# Editing an antibody Fv against the thioesterase YbgC

The binder covers a surface of the bacterial acyl-CoA thioester hydrolase YbgC made of the N-terminal segment, the neighboring strands and a lysine-bearing loop. Every structure and outcome here is computed, so the effects on binding, however believable, remain unmeasured predictions.

Target sequence: MNKNIIKKKIYYHDTDAGGVVYYANYLKYFEEGRTQYFETKGIFTEELLKEGIAFVVAKAEIEYKKPVRYKESIDIITGIEEIRNSSVVFYQEVFKGKNLCCRARIVVVCVNKNMKPIRIPEQIKKLWRALE

Starting Fv: VH: EVQLVESGGGVVQPGGSLRLSCAVSGFNVSDYYMHWVRQAPGKGLDWVSLIDPDEGDTYYADSVKGRFTISRDSSKNSLYLQMNSLRTEDTALYYCAKEKPSTQNTPINALDIWGQGTMVTVSS VL: DIQMTQSPSSLSASVGDRVTITCRASQSIRYDLNWYQQKPGKAPKLLIYVTSKLQSGVPSRFSGSGSGTDFTLTISSLQPEDFATYYCQQGHLLPFTFGPGTKVDIK

Folding the sequences together gives this model.
Amino acid sequence: MNKNIIKKKIYYHDTDAGGVVYYANYLKYFEEGRTQYFETKGIFTEELLKEGIAFVVAKAEIEYKKPVRYKESIDIITGIEEIRNSSVVFYQEVFKGKNLCCRARIVVVCVNKNMKPIRIPEQIKKLWRALE
Amino acid sequence: EVQLVESGGGVVQPGGSLRLSCAVSGFNVSDYYMHWVRQAPGKGLDWVSLIDPDEGDTYYADSVKGRFTISRDSSKNSLYLQMNSLRTEDTALYYCAKEKPSTQNTPINALDIWGQGTMVTVSS
Amino acid sequence: DIQMTQSPSSLSASVGDRVTITCRASQSIRYDLNWYQQKPGKAPKLLIYVTSKLQSGVPSRFSGSGSGTDFTLTISSLQPEDFATYYCQQGHLLPFTFGPGTKVDIK
Repeated sequence: MNKNIIKKKIYYHDTDAGGVVYYANYLKYFEEGRTQYFETKGIFTEELLKEGIAFVVAKAEIEYKKPVRYKESIDIITGIEEIRNSSVVFYQEVFKGKNLCCRARIVVVCVNKNMKPIRIPEQIKKLWRALE
Repeated sequence: EVQLVESGGGVVQPGGSLRLSCAVSGFNVSDYYMHWVRQAPGKGLDWVSLIDPDEGDTYYADSVKGRFTISRDSSKNSLYLQMNSLRTEDTALYYCAKEKPSTQNTPINALDIWGQGTMVTVSS
Repeated sequence: DIQMTQSPSSLSASVGDRVTITCRASQSIRYDLNWYQQKPGKAPKLLIYVTSKLQSGVPSRFSGSGSGTDFTLTISSLQPEDFATYYCQQGHLLPFTFGPGTKVDIK
């Protein structure tokens, strides 16, 4: 039941020529959501990098349901669907009010400096499983 | 004291119209997601409509879309359901309900305060 | 739309019994499952929200569990006042949908 919600207002730089959020920008919103999810659990990217640890996206499955327009406000929801030995599956969603606008299943892999998969440290797994 | 009191139910012929009201006490009707949920006699619960607290965006079940209109009036602290083109399958006890506020970590979408309902009967 | 089913449709139990009611969603709703109690002639009352969180004022003998598509409501020791119909509801996606209900009768 561990989820994180980021609220964001849409500005011109988020939109394409048609006046809606450019489809690729949802990936950026999802990255921000995952970063904040880590930080709420005490996990910081720069500290991981010092230890030779990074999380990289291996797969993203994205469904675009409804457009989002300039000056609209959205909720970016991030949660963990599954924790594996060397990867974690996130579910991420964008809502405008009660309308689902975008939904994603994103697989991130724990890697070393050589971009080779490594086991997720048990300390990190414990922090993700901690009761809120 | 928090209270929701529905009114405006009655007996109407198919194709008719009816306006339900929900008087809200103990909180501001515009501060929360507000819902209508109905229950046909001897049957289960059927979500009908909701209205957004800030911008007032409205949402409807497919079975009522285009026929029902949810609205609110902050000055009277009331929620309304305008029902047009009524059908026999709309016969039900209609509840007004308040959505429980979401936490930072989880959208909840649960209804924590309910009225006692107002009966709508659509028959010829 | 996400269809919700419940099992059993009705049951009879004695005071003090452990009662388990199941709810199943037609697709994953993760943890977005709420439970309501409804007594005859009364409005539904929220018991449990987000799978397992107990609503204020609800006795601790009520508990919920599950994830994804399969959920349970448990009453650890049935009391006379628990004689009611219980509904699950998914709060994952519009339209929010309810299960058909489980009626709990005293044996």

Residues are numbered sequentially along each chain, without an antibody numbering scheme. Each mutant is built on the best design so far, called the reference, and compared with it.

At the start, target K98 is surrounded by heavy-chain Y33, L50, Y59, E99 and N109 and light-chain L94. Light-chain CDR-L1 reaches target M1, K3, E81 and Y91, while heavy-chain P107 rests on target I5.

## 1. Heavy-chain positions 33 and 105

The edits are Y to M at position 33 and N to L at position 105, and the mutant scores far below the reference. In the reference, Y33 in CDR-H1 lies against target K98, while N105 in CDR-H3 only grazes target K3, N4 and I5. The mutant yields no reliable pose, so its contacts are unknown. Losing an aromatic face beside the lysine may matter, but the edits cannot be separated.

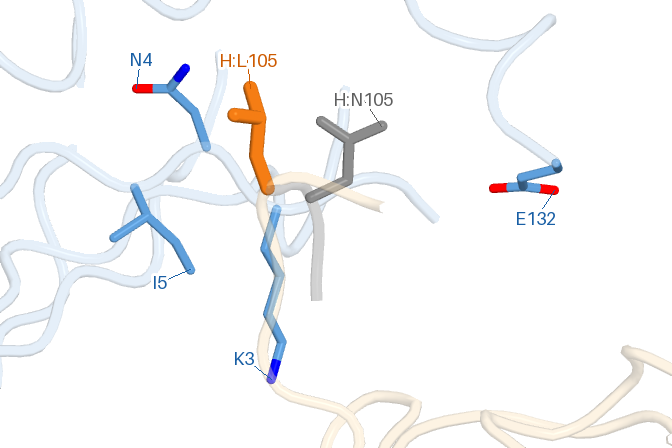
Heavy-chain N to L at position 105 near target K3, N4, I5 and E132, with the old side chain gray, the new one orange and target residues blue. The close-ups each come from a single predicted structure, whose polar contacts are dashed; the text goes by what most predictions agree on, which may be fewer bonds.

## 2. Light-chain position 30

With R to Y at position 30, predicted binding is stronger. R30 in CDR-L1 forms a salt bridge with target E81 and leans on target Y91. The tyrosine gives up that bridge but lies across target K3, G79, I80 and Y91 and hydrogen-bonds to the I80 backbone. Light-chain H92 also gains packing and a hydrogen bond with target Y91. A broad ring with a polar tip seems to suit this strand surface better than a charge pair. This mutant becomes the reference.

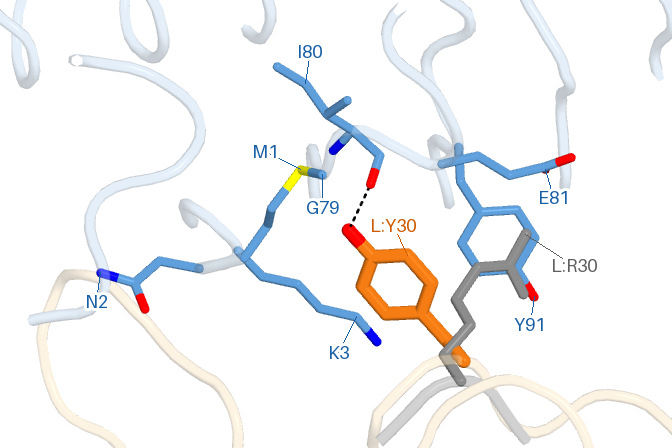
Light-chain R to Y at position 30, with target K3, G79, I80, E81 and Y91.

## 3. Heavy-chain positions 33 and 59

Combining Y to W at position 33 with Y to L at position 59 gives a mutant that scores below the reference. W33 still covers target K98 and extends to target G97. In CDR-H2, Y59 packs against K98 and hydrogen-bonds to its backbone, whereas L59 has no hydroxyl and touches target N99 instead. Light-chain F96 gains contact with K98, but heavy-chain N105 loses its bond to target E132 and light-chain Y30 leaves target G79. Either edit could be responsible, and neither is kept.

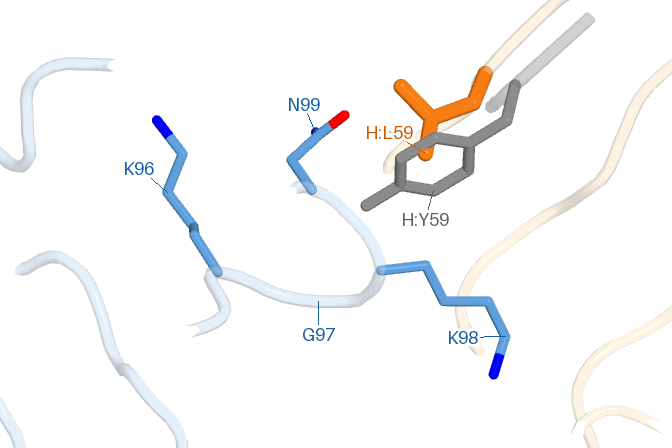
Heavy-chain Y to L at position 59, beside target G97, K98 and N99.

## 4. Heavy-chain positions 33 and 109

Predicted binding is much weaker after Y to S at position 33 and N to E at position 109. In the reference, Y33 packs against target K98 and N109 in CDR-H3 hydrogen-bonds to it. A glutamate could in principle pair with the lysine, but heavy-chain E99 already does, and serine is too small to replace a ring. These are only possible reasons, since the mutant has no trustworthy pose.

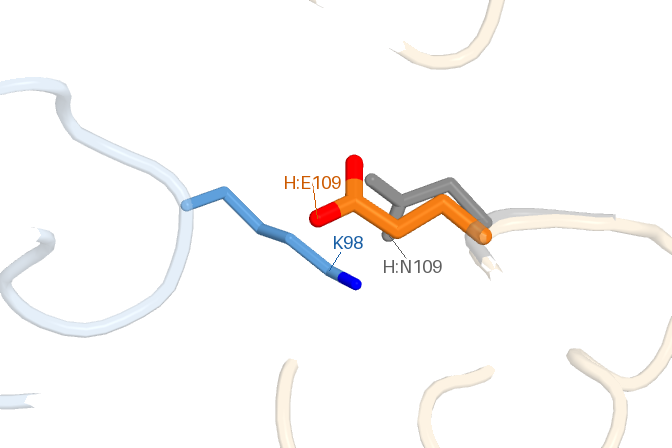
Heavy-chain N to E at position 109 beside target K98, with the mutant laid onto the earlier design's pose.

## 5. Heavy-chain positions 33 and 99

This mutant carries Y to L at position 33 and E to S at position 99, and it scores well below the reference. The edits remove both a ring against target K98 and the CDR-H3 salt bridge to it. Again no dependable pose emerges. This is true of every mutant so far without an aromatic residue at position 33, which suggests that the ring matters, although each has a second edit.

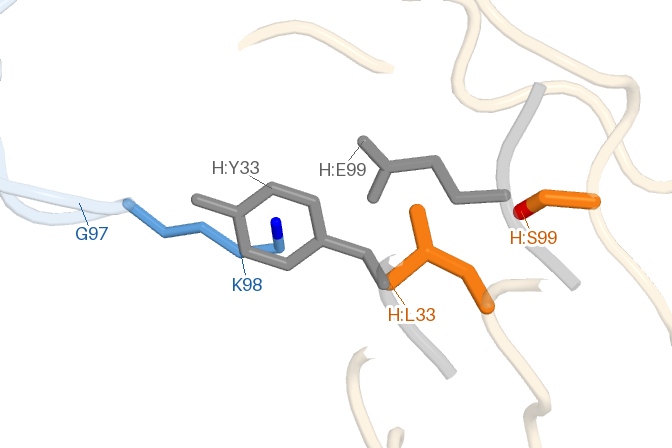
Heavy-chain Y to L at position 33 and E to S at position 99, near target G97 and K98.

## 6. Light-chain positions 30 and 32

Y to L at position 30 together with D to S at position 32 makes predicted binding weaker. L30 still touches target K3 and Y91, but loses target G79 and I80, including the backbone hydrogen bond. S32 offers K3 a neutral hydrogen bond in place of the salt bridge from D32. Light-chain H92 switches its bond from target Y91 to E93. New contacts elsewhere, with target M1 and I5, apparently do not make up for the reduced coverage and lost charge pair. The reference stays.

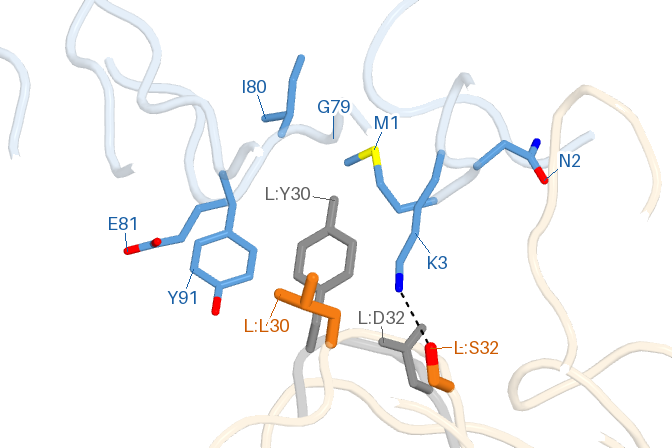
Light-chain Y to L at position 30 and D to S at position 32, with target K3, G79, I80 and Y91.

## 7. Light-chain position 93

The single edit L to W at position 93 scores below the reference. L93 in CDR-L3 sits on the hydrophobic target residues F95 and L100. Tryptophan keeps both, reaches target R103 and hydrogen-bonds to target E93. Light-chain Y31 also gains contact with target M1, while heavy-chain N105 loses its bond to target E132. These contacts do not readily explain the decline, and leucine is retained.

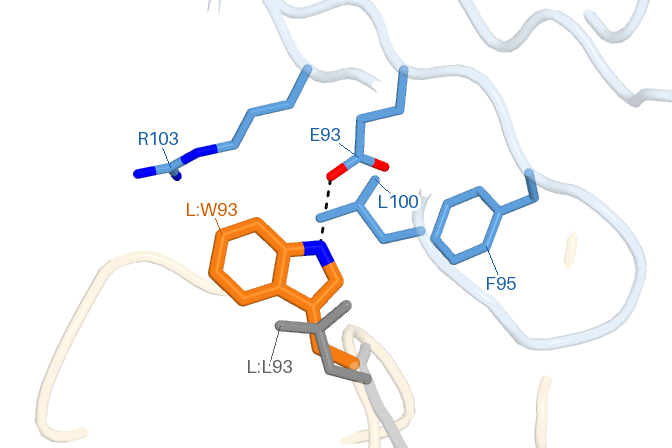
Light-chain L to W at position 93, with target E93, F95, L100 and R103.

## 8. Heavy-chain positions 105 and 107

Here CDR-H3 takes N to T at position 105 and P to F at position 107, and the mutant scores above the reference. T105 keeps a backbone hydrogen bond with target K3, gives up the bonds N105 makes to target N4 and E132, and packs against target T40 in a helix. F107 covers target K3, I5 and I77 as proline does, and adds a backbone bond with K3. Unlike proline, it has a backbone NH to donate.

Heavy-chain Q104 and T106 also gain backbone bonds, with target I5 and K3 respectively, and Q104 meets target Q36. The loop appears to pair more fully with the target's N-terminal segment, though neither edit can be credited alone. Both are carried forward.

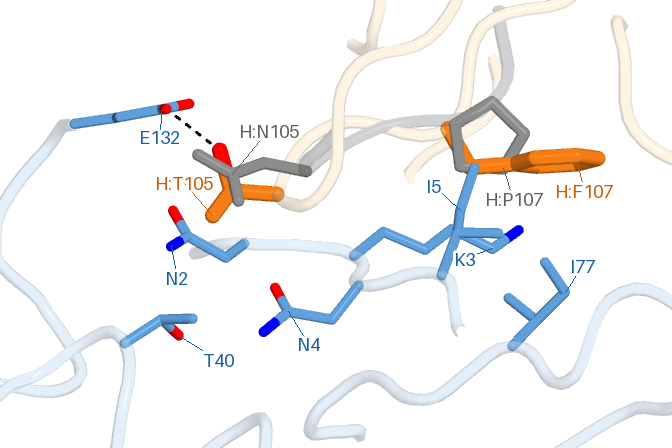
Heavy-chain N to T at position 105 and P to F at position 107, with target K3, N4, I5, T40, I77 and E132.

## 9. Heavy-chain position 107 and light-chain position 30

With heavy-chain F to L at position 107 and light-chain Y to S at position 30, predicted binding is far weaker. L107 holds on to target I5 and I77 but loses both packing and backbone bonding with target K3. Y30, which rests on target E81 and Y91 in this reference, gives way to a serine that hardly reaches K3. Shrinking both rings probably leaves this area poorly covered. The edits are dropped.

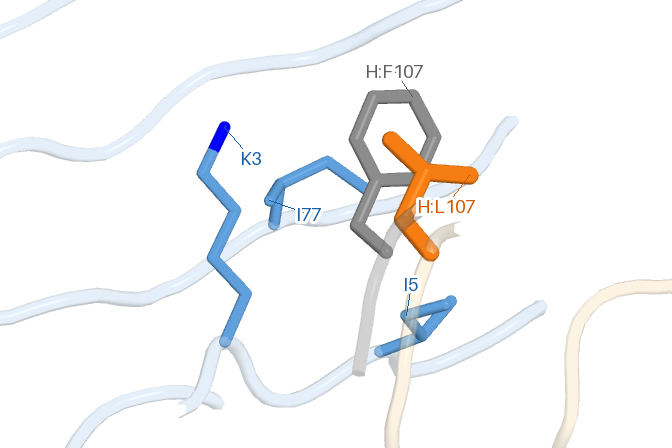
Heavy-chain F to L at position 107, with target K3, I5 and I77.

## 10. Heavy-chain position 50

L to F at position 50 scores far below the reference. Both residues touch target K98 from CDR-H2, but their neighbors behave differently. With F50, heavy-chain Y59 loses its packing and backbone bond at K98 and moves to target N99, and heavy-chain Q104 loses its backbone bond with target I5. The larger, stiffer side chain may crowd the space around the lysine and shift the binder. L50 stays.

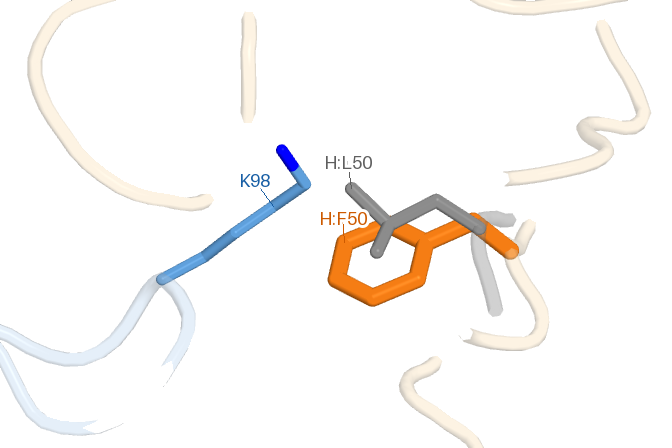
Heavy-chain L to F at position 50, beside target K98.

## 11. Heavy-chain positions 50 and 105

L to M at position 50 and T to I at position 105 leave predicted binding much weaker. In the reference, L50 contacts target K98, while T105 rests on target T40 and bonds to the backbone of target K3. Methionine is longer and more flexible than leucine, and isoleucine replaces the threonine hydroxyl with hydrocarbon. The mutant cannot be placed with confidence, so contacts do not reveal which change matters.

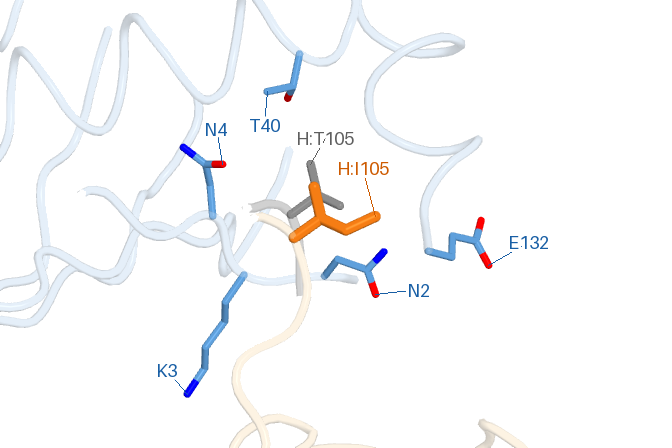
Heavy-chain T to I at position 105, near target K3, N4, T40 and E132.

## 12. Heavy-chain positions 59 and 104

Pairing Y to N at position 59 with Q to R at position 104 gives stronger predicted binding. N59 abandons the tyrosine's contacts with target K98 and hydrogen-bonds to target N99. R104 keeps the backbone bond with target I5 but loses the packing of Q104 on target Q36. Heavy-chain T106 gains a hydrogen bond to target N2. The new polar contacts may help, but they do not clearly account for the gain, and the arginine shows no salt bridge. The pair enters the reference.

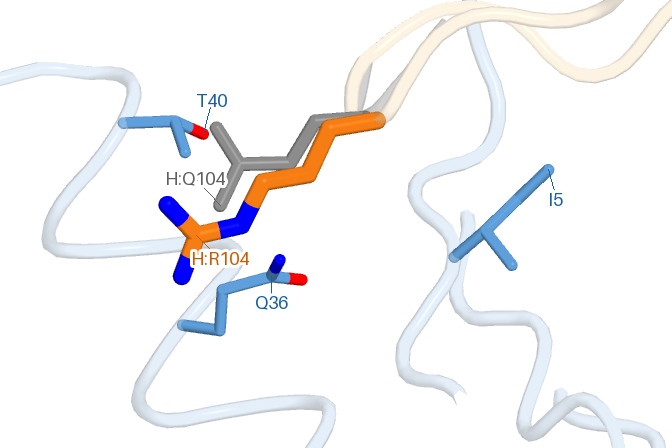
Heavy-chain Q to R at position 104, with target I5, Q36 and T40.

## 13. Light-chain position 31

The mutant with Y to D at position 31 scores far below the reference. Y31 in CDR-L1 lies against target M1, whereas aspartate forms a salt bridge with target K3, already the partner of light-chain D32. In CDR-H3, heavy-chain T105 loses target T40, T106 its bond to target N2, and F107 its backbone bond with K3. The extra charge pair seems a poor trade for the M1 packing and these loop contacts. Y31 is kept.

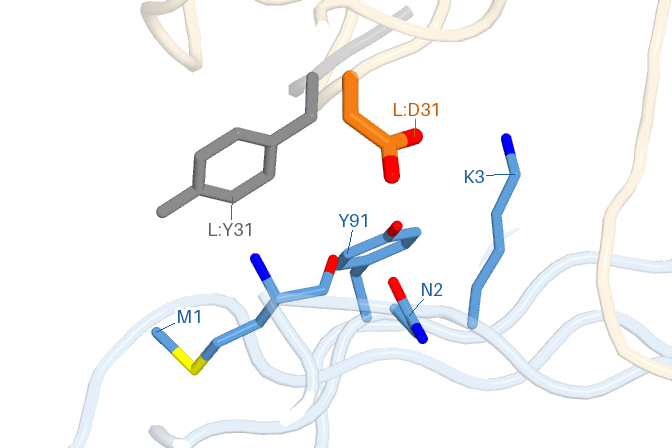
Light-chain Y to D at position 31, with target M1, N2 and K3.

## 14. Heavy-chain positions 59 and 106

Predicted binding is weaker with N to Y at position 59 and T to L at position 106. Y59 recovers its packing and backbone bond at target K98 in place of the bond to target N99. L106 bonds to the backbone of target K3 but loses the threonine's bond to target N2. Light-chain K53 also loses N2, while heavy-chain T105 gains bonds to target K3 and E132. Losing polar partners for N2 and N99 may explain the result, though neither edit is isolated. The reference is unchanged.

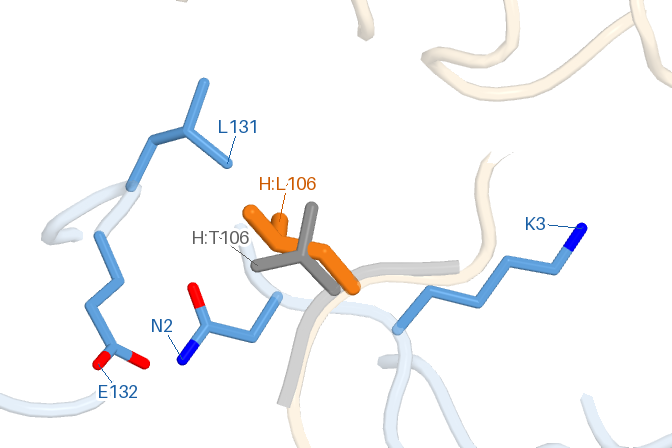
Heavy-chain T to L at position 106, with target N2, K3 and E132.

## The resulting design

Mutant 12 is the best overall. It scores far above the starting Fv, and its interface is predicted with confidence. It carries light-chain R to Y at position 30, plus heavy-chain Y to N at position 59, Q to R at position 104, N to T at position 105 and P to F at position 107.

Final Fv: VH: EVQLVESGGGVVQPGGSLRLSCAVSGFNVSDYYMHWVRQAPGKGLDWVSLIDPDEGDTNYADSVKGRFTISRDSSKNSLYLQMNSLRTEDTALYYCAKEKPSTRTTFINALDIWGQGTMVTVSS VL: DIQMTQSPSSLSASVGDRVTITCRASQSIYYDLNWYQQKPGKAPKLLIYVTSKLQSGVPSRFSGSGSGTDFTLTISSLQPEDFATYYCQQGHLLPFTFGPGTKVDIK

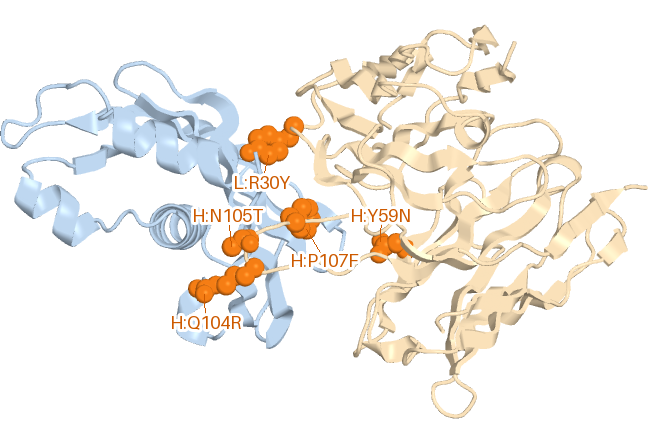
The whole final complex, with the target pale blue, the binder pale orange and side chains that differ from the start as orange spheres.

## What this target wants from a binder

Around target K98, the predictions favor the existing enclosure: an aromatic heavy-chain Y33, leucines at heavy-chain 50 and light-chain 94, the acidic heavy-chain E99 and the polar heavy-chain N109. Nearby, heavy-chain N59 bonds to target N99, though it is favored only as a pair with R104.

Along the target's N-terminal segment, they favor CDR-H3 backbone pairing through heavy-chain R104 and F107, with F107 also covering target K3, I5 and I77. Small polar threonines at heavy-chain 105 and 106 meet target T40 and N2, although their edits are never tested alone.

On the light chain, the favored arrangement has Y30 across target G79, I80 and Y91, Y31 on target M1, D32 paired with target K3, and L93 on target F95 and L100. Light-chain H92 and K53 add polar contacts with target Y91 and with target N2 and E132, respectively.

The clearest edits to avoid are phenylalanine at heavy-chain 50, tryptophan at light-chain 93 and aspartate at light-chain 31. Paired edits also argue against removing the rings at heavy-chain 33 and 107 or light-chain 30. On this surface, an added salt bridge or a bulkier side chain does not by itself make predicted binding stronger.